The target is an NAD(P)-dependent oxidoreductase from Gammaproteobacteria, possibly a single domain of it.

Target sequence: VFKGSELRNKTLGLVGYGNIGRRVARISRAFGMAVLVVDPFVAAEDINEPGLQKTTLEALFREADIVSLHLSSGPHSDGLVNAALLN

Starting minibinder sequence: SPVSVVDIKDKDGKPKRIIITGDSDDDDDDKSLNVIPRNDEDGNPIIEVTVGKNRWIFIFKDGELIIIPLN

Predicted structure:
Amino acid sequence: VFKGSELRNKTLGLVGYGNIGRRVARISRAFGMAVLVVDPFVAAEDINEPGLQKTTLEALFREADIVSLHLSSGPHSDGLVNAALLN
Amino acid sequence: SPVSVVDIKDKDGKPKRIIITGDSDDDDDDKSLNVIPRNDEDGNPIIEVTVGKNRWIFIFKDGELIIIPLN
């Protein structure tokens, strides 16, 4: 369990930016975190908020203190992680 | 949604917290999350993850995250 002050100024990396990822990003930003996103199906223009940035997997892992991997059992979500690996 | 947390250190000894969740776009309640942390021969962290029928291996080596889908 994290206290809010422990998260301020930390960087969260989200691998997967679906409905749950968006919710986590909103909450994390409210705690003062910077948020990096890797999702090959979400354009950078759709990530247009201060403190929220689309990036590459390599940059995400280098910069993030906390990495959240949002993995899916569904067929259309299989490409999310595969596409990240191919880029 | 099921959640697992694995703490690792990068090559510089800096801690990273890896949060793994089994997200799904459907309402199927048969989601399962199995997470097996281990190390390779050189001591690099590896996390094997299964969500339903899908498996991945996450390798943390030389300051990078390598994701290998299996299936």

Every structure and every effect on binding described here is a computer prediction, not a measurement.

We begin with K16L, which is expected to be a much weaker binder than the starting design. On the binder's second strand, K16 lies against the target's F61 and hydrogen-bonds to the backbone of F61 and A64. Leucine still touches F61 and reaches target V67, but its side chain cannot make hydrogen bonds. The binder's K14 picks up backbone bonds nearby, apparently without making up the loss.

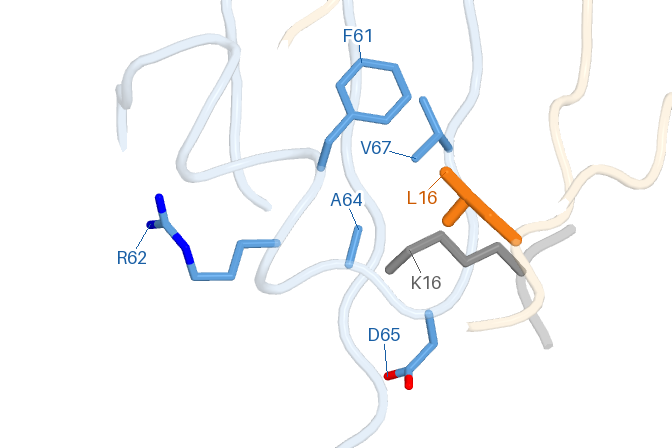
K16L near target F61, R62, A64 and V67, with the old side chain in gray, the new one in orange and target residues in blue. Only one of the repeated predictions is pictured each time, with dashes for its possible hydrogen bonds; the discussion ignores those that don't recur across predictions.

Next comes P69G, and it ranks worse. The proline, on the binder's sixth strand, rests against L85 in a target helix, while glycine makes no lasting contact. Trading a rigid, nonpolar ring for the most flexible residue probably costs both packing and local order.

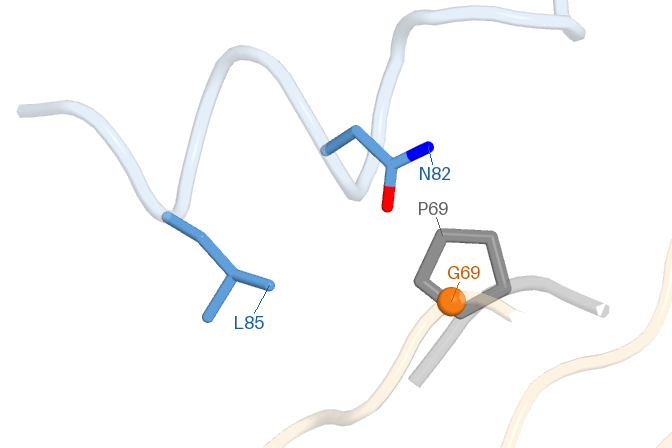
P69G beside target N82 and L85.

With S1P, the ranking is essentially unchanged. Serine and proline alike only graze the target's I20 from the binder's N-terminus. A few contacts elsewhere drop away with little net effect, and the starting design remains the current lead.

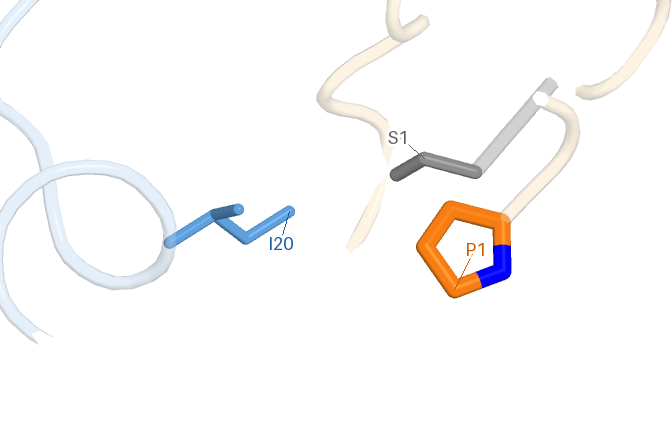
S1P near target I20.

The pair V51E/E64Y gives a much poorer predicted binder. V51, on the fourth strand, covers target L71, S72 and S73, and glutamate keeps none of those contacts. On the sixth strand, tyrosine reaches target E58, where the old glutamate only brushed F61. The binder shifts, and its D23 loses a backbone bond to target L71. A charge beside that leucine is a plausible culprit, but we cannot separate the two substitutions.

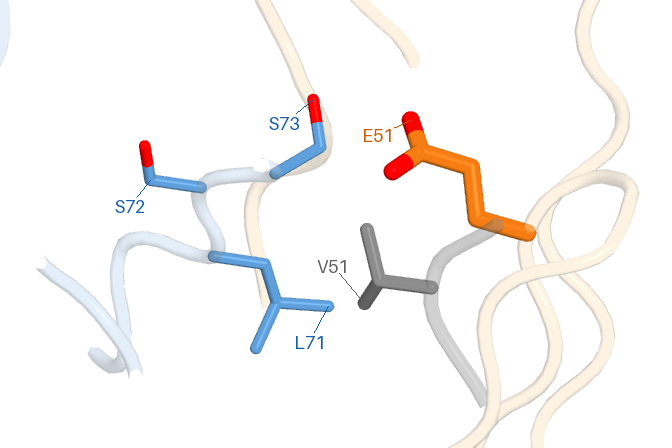
V51E beside target L71, S72 and S73.

I8M ranks worse than the current lead. The isoleucine, on the first strand, just reaches the target's F61, and methionine makes fuller contact with it. So the contacts don't explain the result. Perhaps a flexible, unbranched side chain supports the binder's strand less well.

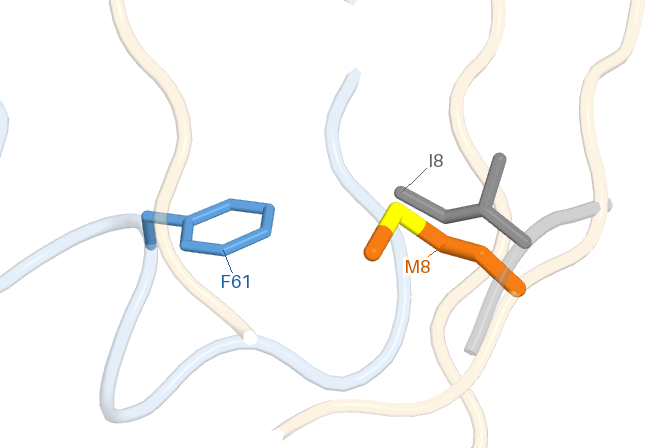
I8M next to target F61.

We then try D23N/I66V, which is expected to be a weaker binder. D23, on the second strand, touches target I20 and pairs backbone to backbone with target L71. Asparagine gives up both for a backbone hydrogen bond to target S72. On the sixth strand, the shorter valine loses isoleucine's faint contact with target L85. Either substitution could be responsible.

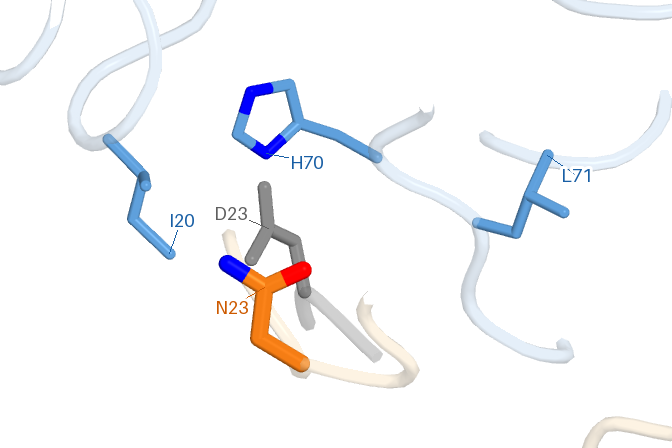
D23N with target I20, H70 and L71.

I18V/L65N is a poorer predicted binder. I18, on the second strand, spans the target's V67 and L69, whereas valine reaches only L69. On the sixth strand, asparagine still meets target F61, but sets a polar amide against the ring in place of leucine. Both substitutions thin out the hydrophobic packing, a likely cause, though their shares are unknown.

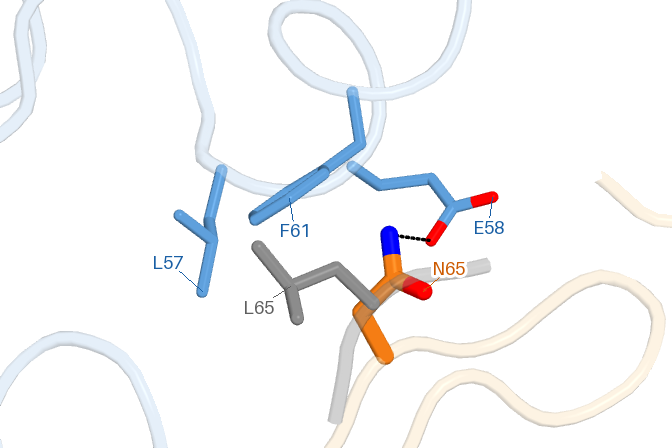
L65N near target L57, E58 and F61.

Now G22A, which is expected to be a stronger binder and becomes the current lead. Both glycine and alanine make only glancing contact with the target's L71, so no new interaction accounts for the gain. But this position lies on the second strand, between T21 and D23, which both bond to the target's backbone. Alanine is less flexible than glycine and may help hold that stretch ready to pair.

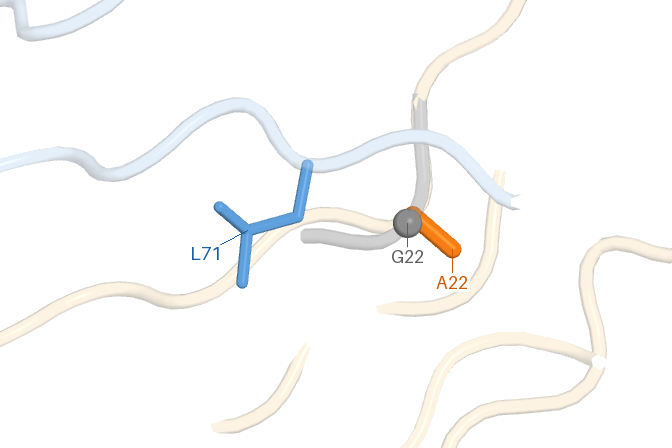
G22A beside target L71.

On top of that, N54Q/F58I ranks better again, and both substitutions are carried forward in the current lead. They sit on the fifth strand. Glutamine stays against target S73 but drops asparagine's hydrogen bonds to the backbone of S72 and S73. Isoleucine keeps phenylalanine's contact with target L69 but lets go of L71. Meanwhile, the binder's L65 gains target L57, and its I67 loses target L85. The contacts offer no clear explanation. Isoleucine may suit the strand better, but neither substitution is tested alone.

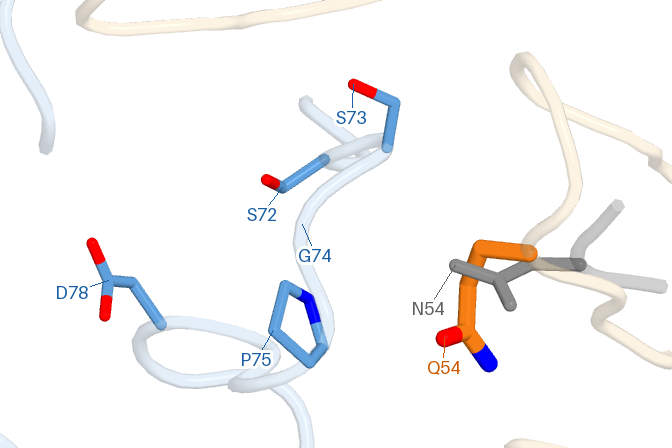
N54Q beside target S72, S73, G74, P75 and D78.

D23P is a far poorer predicted binder. Proline nestles against target L71 and S72, but the aspartate's contact with target I20 and its backbone bond to L71 both vanish. Proline has no amide hydrogen to donate, which makes it awkward for strand pairing. The earlier asparagine variant lost the same two interactions, suggesting that they matter.

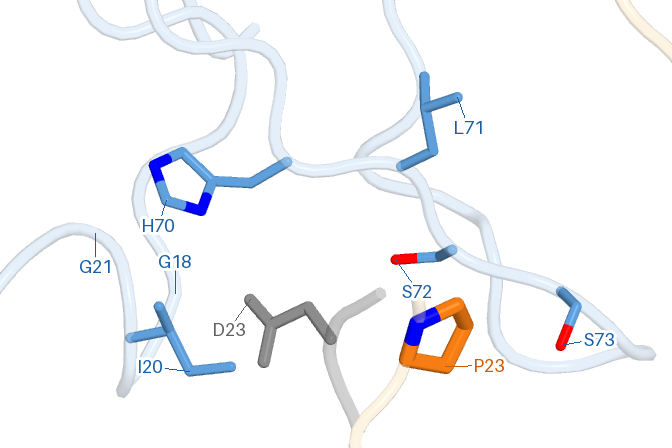
D23P among target I20, H70, L71, S72 and S73.

The following round, P45V, ranks much worse. Neither residue makes a stable contact with the target from this spot on the fourth strand, although the binder's I58 loses touch with target L69. The proline may shape the binder's own fold and so position the interface indirectly.

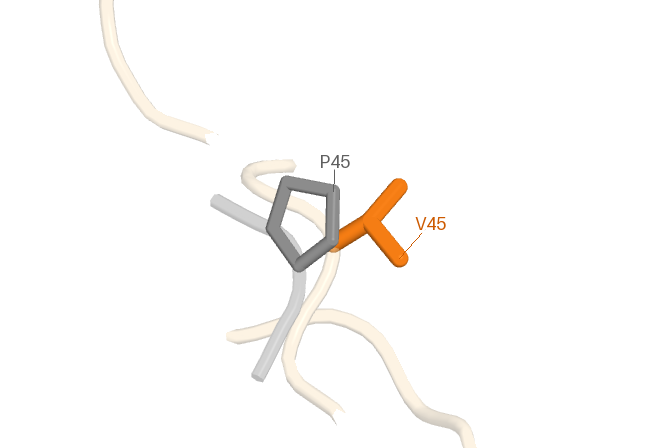
P45V, with no target residue close enough to be drawn.

Returning to position 8, I8V is expected to be a far weaker binder. In the current lead, isoleucine sits against the target's F61, and valine, one carbon shorter, no longer holds that contact. Since methionine reached F61 and also fared worse, the position seems to need isoleucine's particular combination of length and branching.

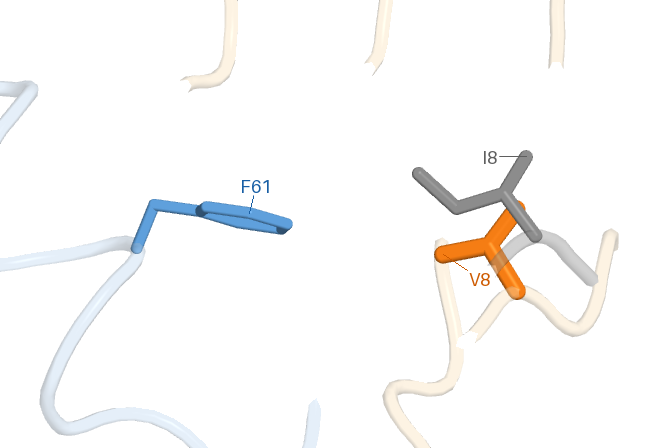
I8V next to target F61.

S24V/D27E, a pair of loop substitutions, ranks worse. Neither original residue has a persistent target contact. Afterwards, valine skims target S73 and glutamate remains uninvolved. The binder settles into a different position, with its D23 leaving target I20 and gaining a backbone bond to S73, and its I19 leaving target S68. The loop may influence how the neighbouring strand docks, though we can't say through which substitution.

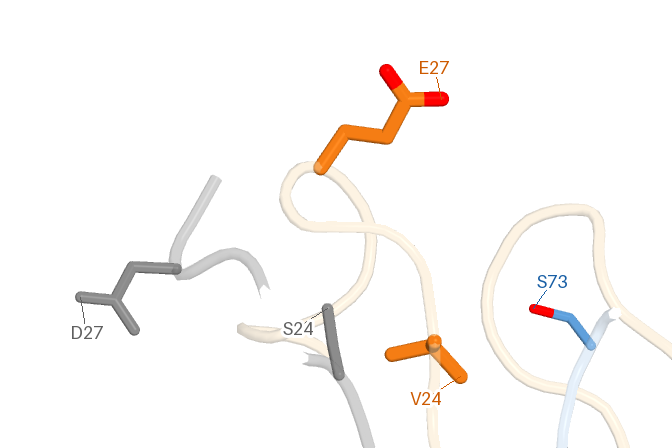
S24V/D27E near target S73, with the old binder laid onto the new pose.

With P2K, we get a poorer predicted binder. This position in the N-terminal loop engages the target neither before nor after. Yet the binder's I18 and I58 both come away from target L69, so the cost may be indirect, through looser packing over that leucine.

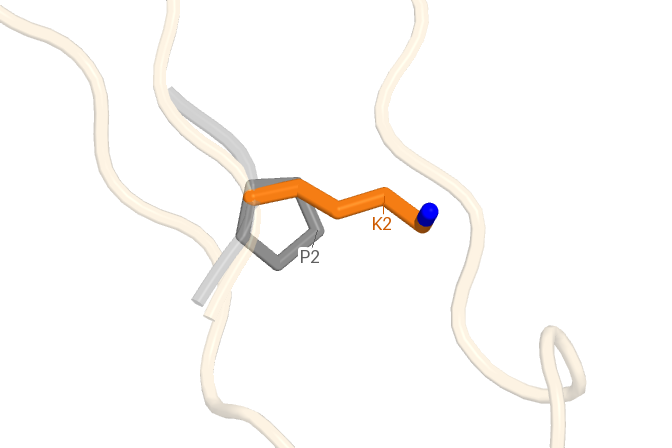
P2K, with no target residue near enough to be shown.

I20F is expected to be a much weaker binder. The binder's I20, on the second strand, lightly touches target L69 and L71. Phenylalanine presses more fully on L69, but the binder's I18 and I58 both lose it. The bulky ring probably crowds out its neighbours, and new contacts with target H70 and L71 elsewhere don't appear to compensate.

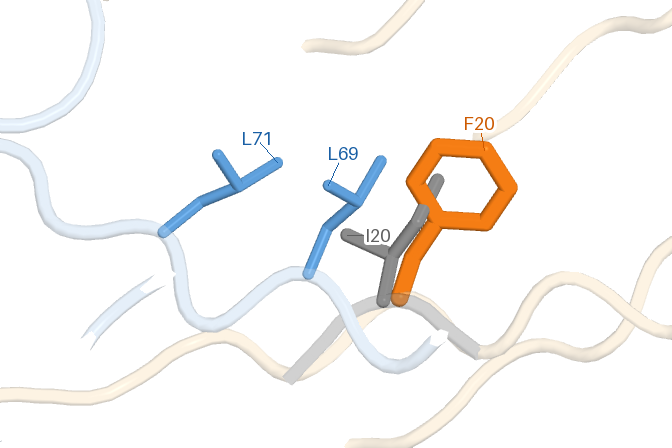
The binder's I20F beside target L69 and L71.

Two familiar substitutions come together in S24V/P45V, which ranks far worse. From positions that had no firm contact, V24 grazes target S73 and V45 now meets target F61. The binding geometry shifts, with the binder's L65 losing F61 and its I18 losing target V67. P45V was already very costly alone, so it may account for much of this.

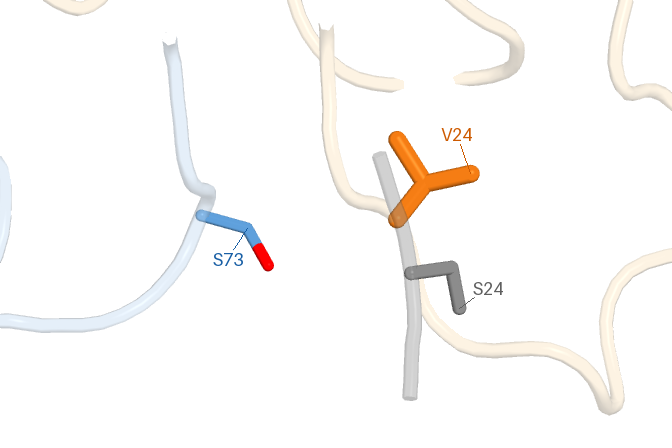
S24V near target S73, with the old binder laid onto the new pose.

I19H is a poorer predicted binder. I19, in the middle of the second strand, lies against target I66 and S68 and forms backbone bonds with V67 and L69. Histidine preserves all of this, so lost contacts are not the explanation. A branched, hydrophobic residue probably suits both the strand and the target's I66 better than a polar ring does.

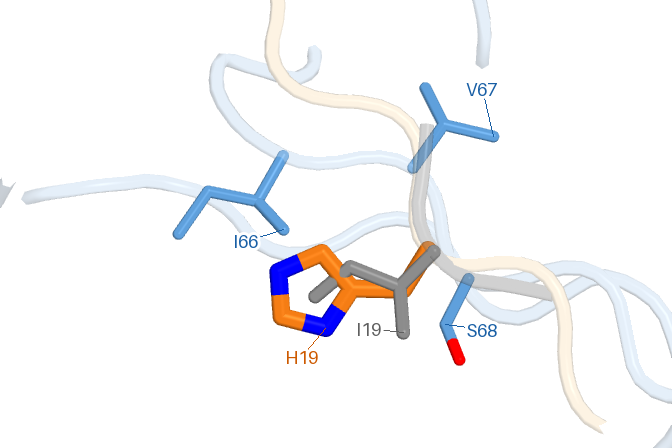
I19H alongside target I66, V67 and S68.

For I19Q/G63R, the ranking is much worse. Glutamine keeps the backbone pairing and the contact with target S68 but loses target I66, consistent with a preference for a hydrophobic residue here. In a binder loop, G63 scarcely reaches target F61, and arginine brings a positive charge close to the target's R62. Repulsion may add to the penalty, but the two effects aren't separated.

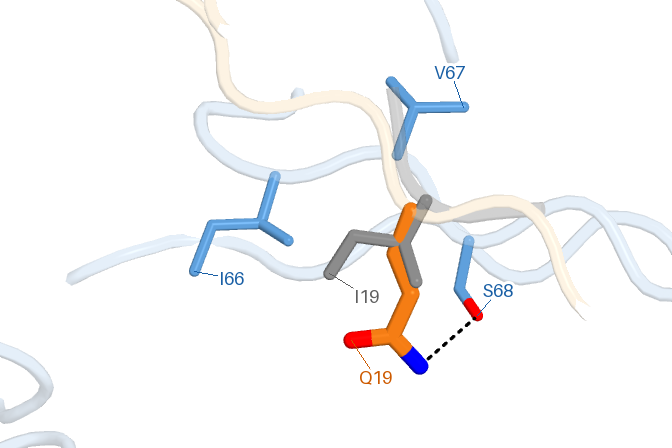
I19Q alongside target I66, V67 and S68.

R17A/D23R ranks far worse, and the complex can no longer be placed with confidence. These residues sit near opposite ends of the paired strand, R17 bonding to the backbone of target D65 and V67, and D23 to that of L71. Alanine and arginine could in principle make the same backbone bonds, so the side chains presumably matter. Without a reliable structure, we can't say how, or which matters more.

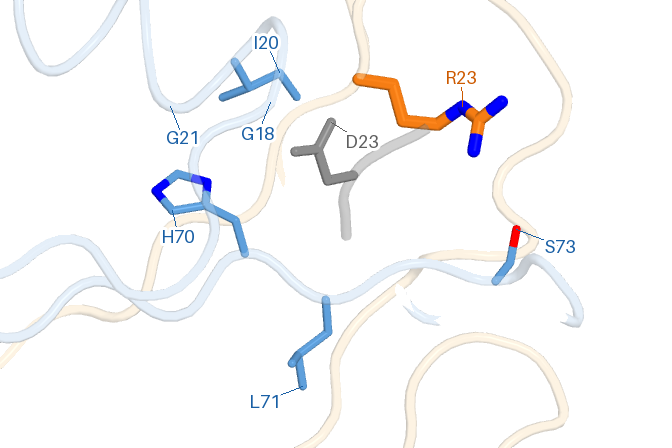
D23R near target I20, H70, L71 and S73, with the variant laid onto the earlier design's pose.

That leaves G22A/N54Q/F58I as the best design overall. It is expected to be a much stronger binder than the starting design, and its interface is predicted with confidence.

Final sequence: SPVSVVDIKDKDGKPKRIIITADSDDDDDDKSLNVIPRNDEDGNPIIEVTVGKQRWIIIFKDGELIIIPLN

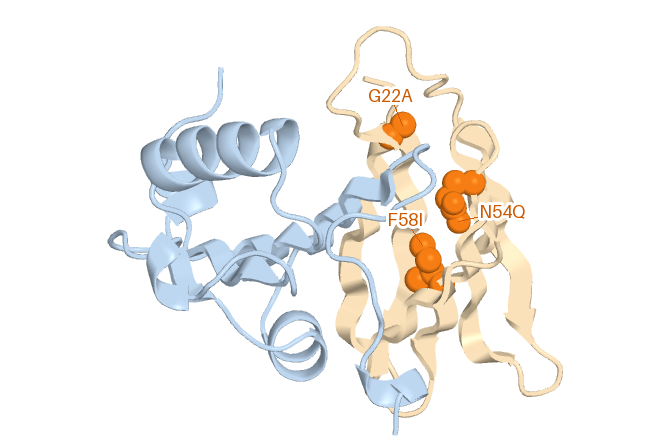
The whole final complex, with the target in pale blue, the binder in pale orange and the side chains that differ from the start as orange spheres.

So what does this target want? The predictions favor a binder strand that pairs with the target's backbone from D65 to L71, through binder R17, I19, T21 and D23. Along that strand, they favor keeping aspartate at 23, alanine over glycine at 22, and isoleucine at 18, 19 and 20 for the target's hydrophobic I66, V67, L69 and L71.

Around the target's F61, they favor closely fitted nonpolar side chains, supplied by binder I8, F60 and L65, together with K16 to hydrogen-bond to the target's backbone. Across target L69 to S73, the best design uses the hydrophobic V49, V51, W56 and I58 and the polar Q54, with the support for 54 and 58 applying only to the pair.

The predictions disfavor proline at binder position 23, an aromatic ring at 20, polar residues at 19, and either a longer or a shorter side chain at 8. Less certainly, they argue against a negative charge at 51 and a positive one near the target's R62. They also favor keeping the binder's prolines at 2, 45 and 69, even where these make little or no contact with the target.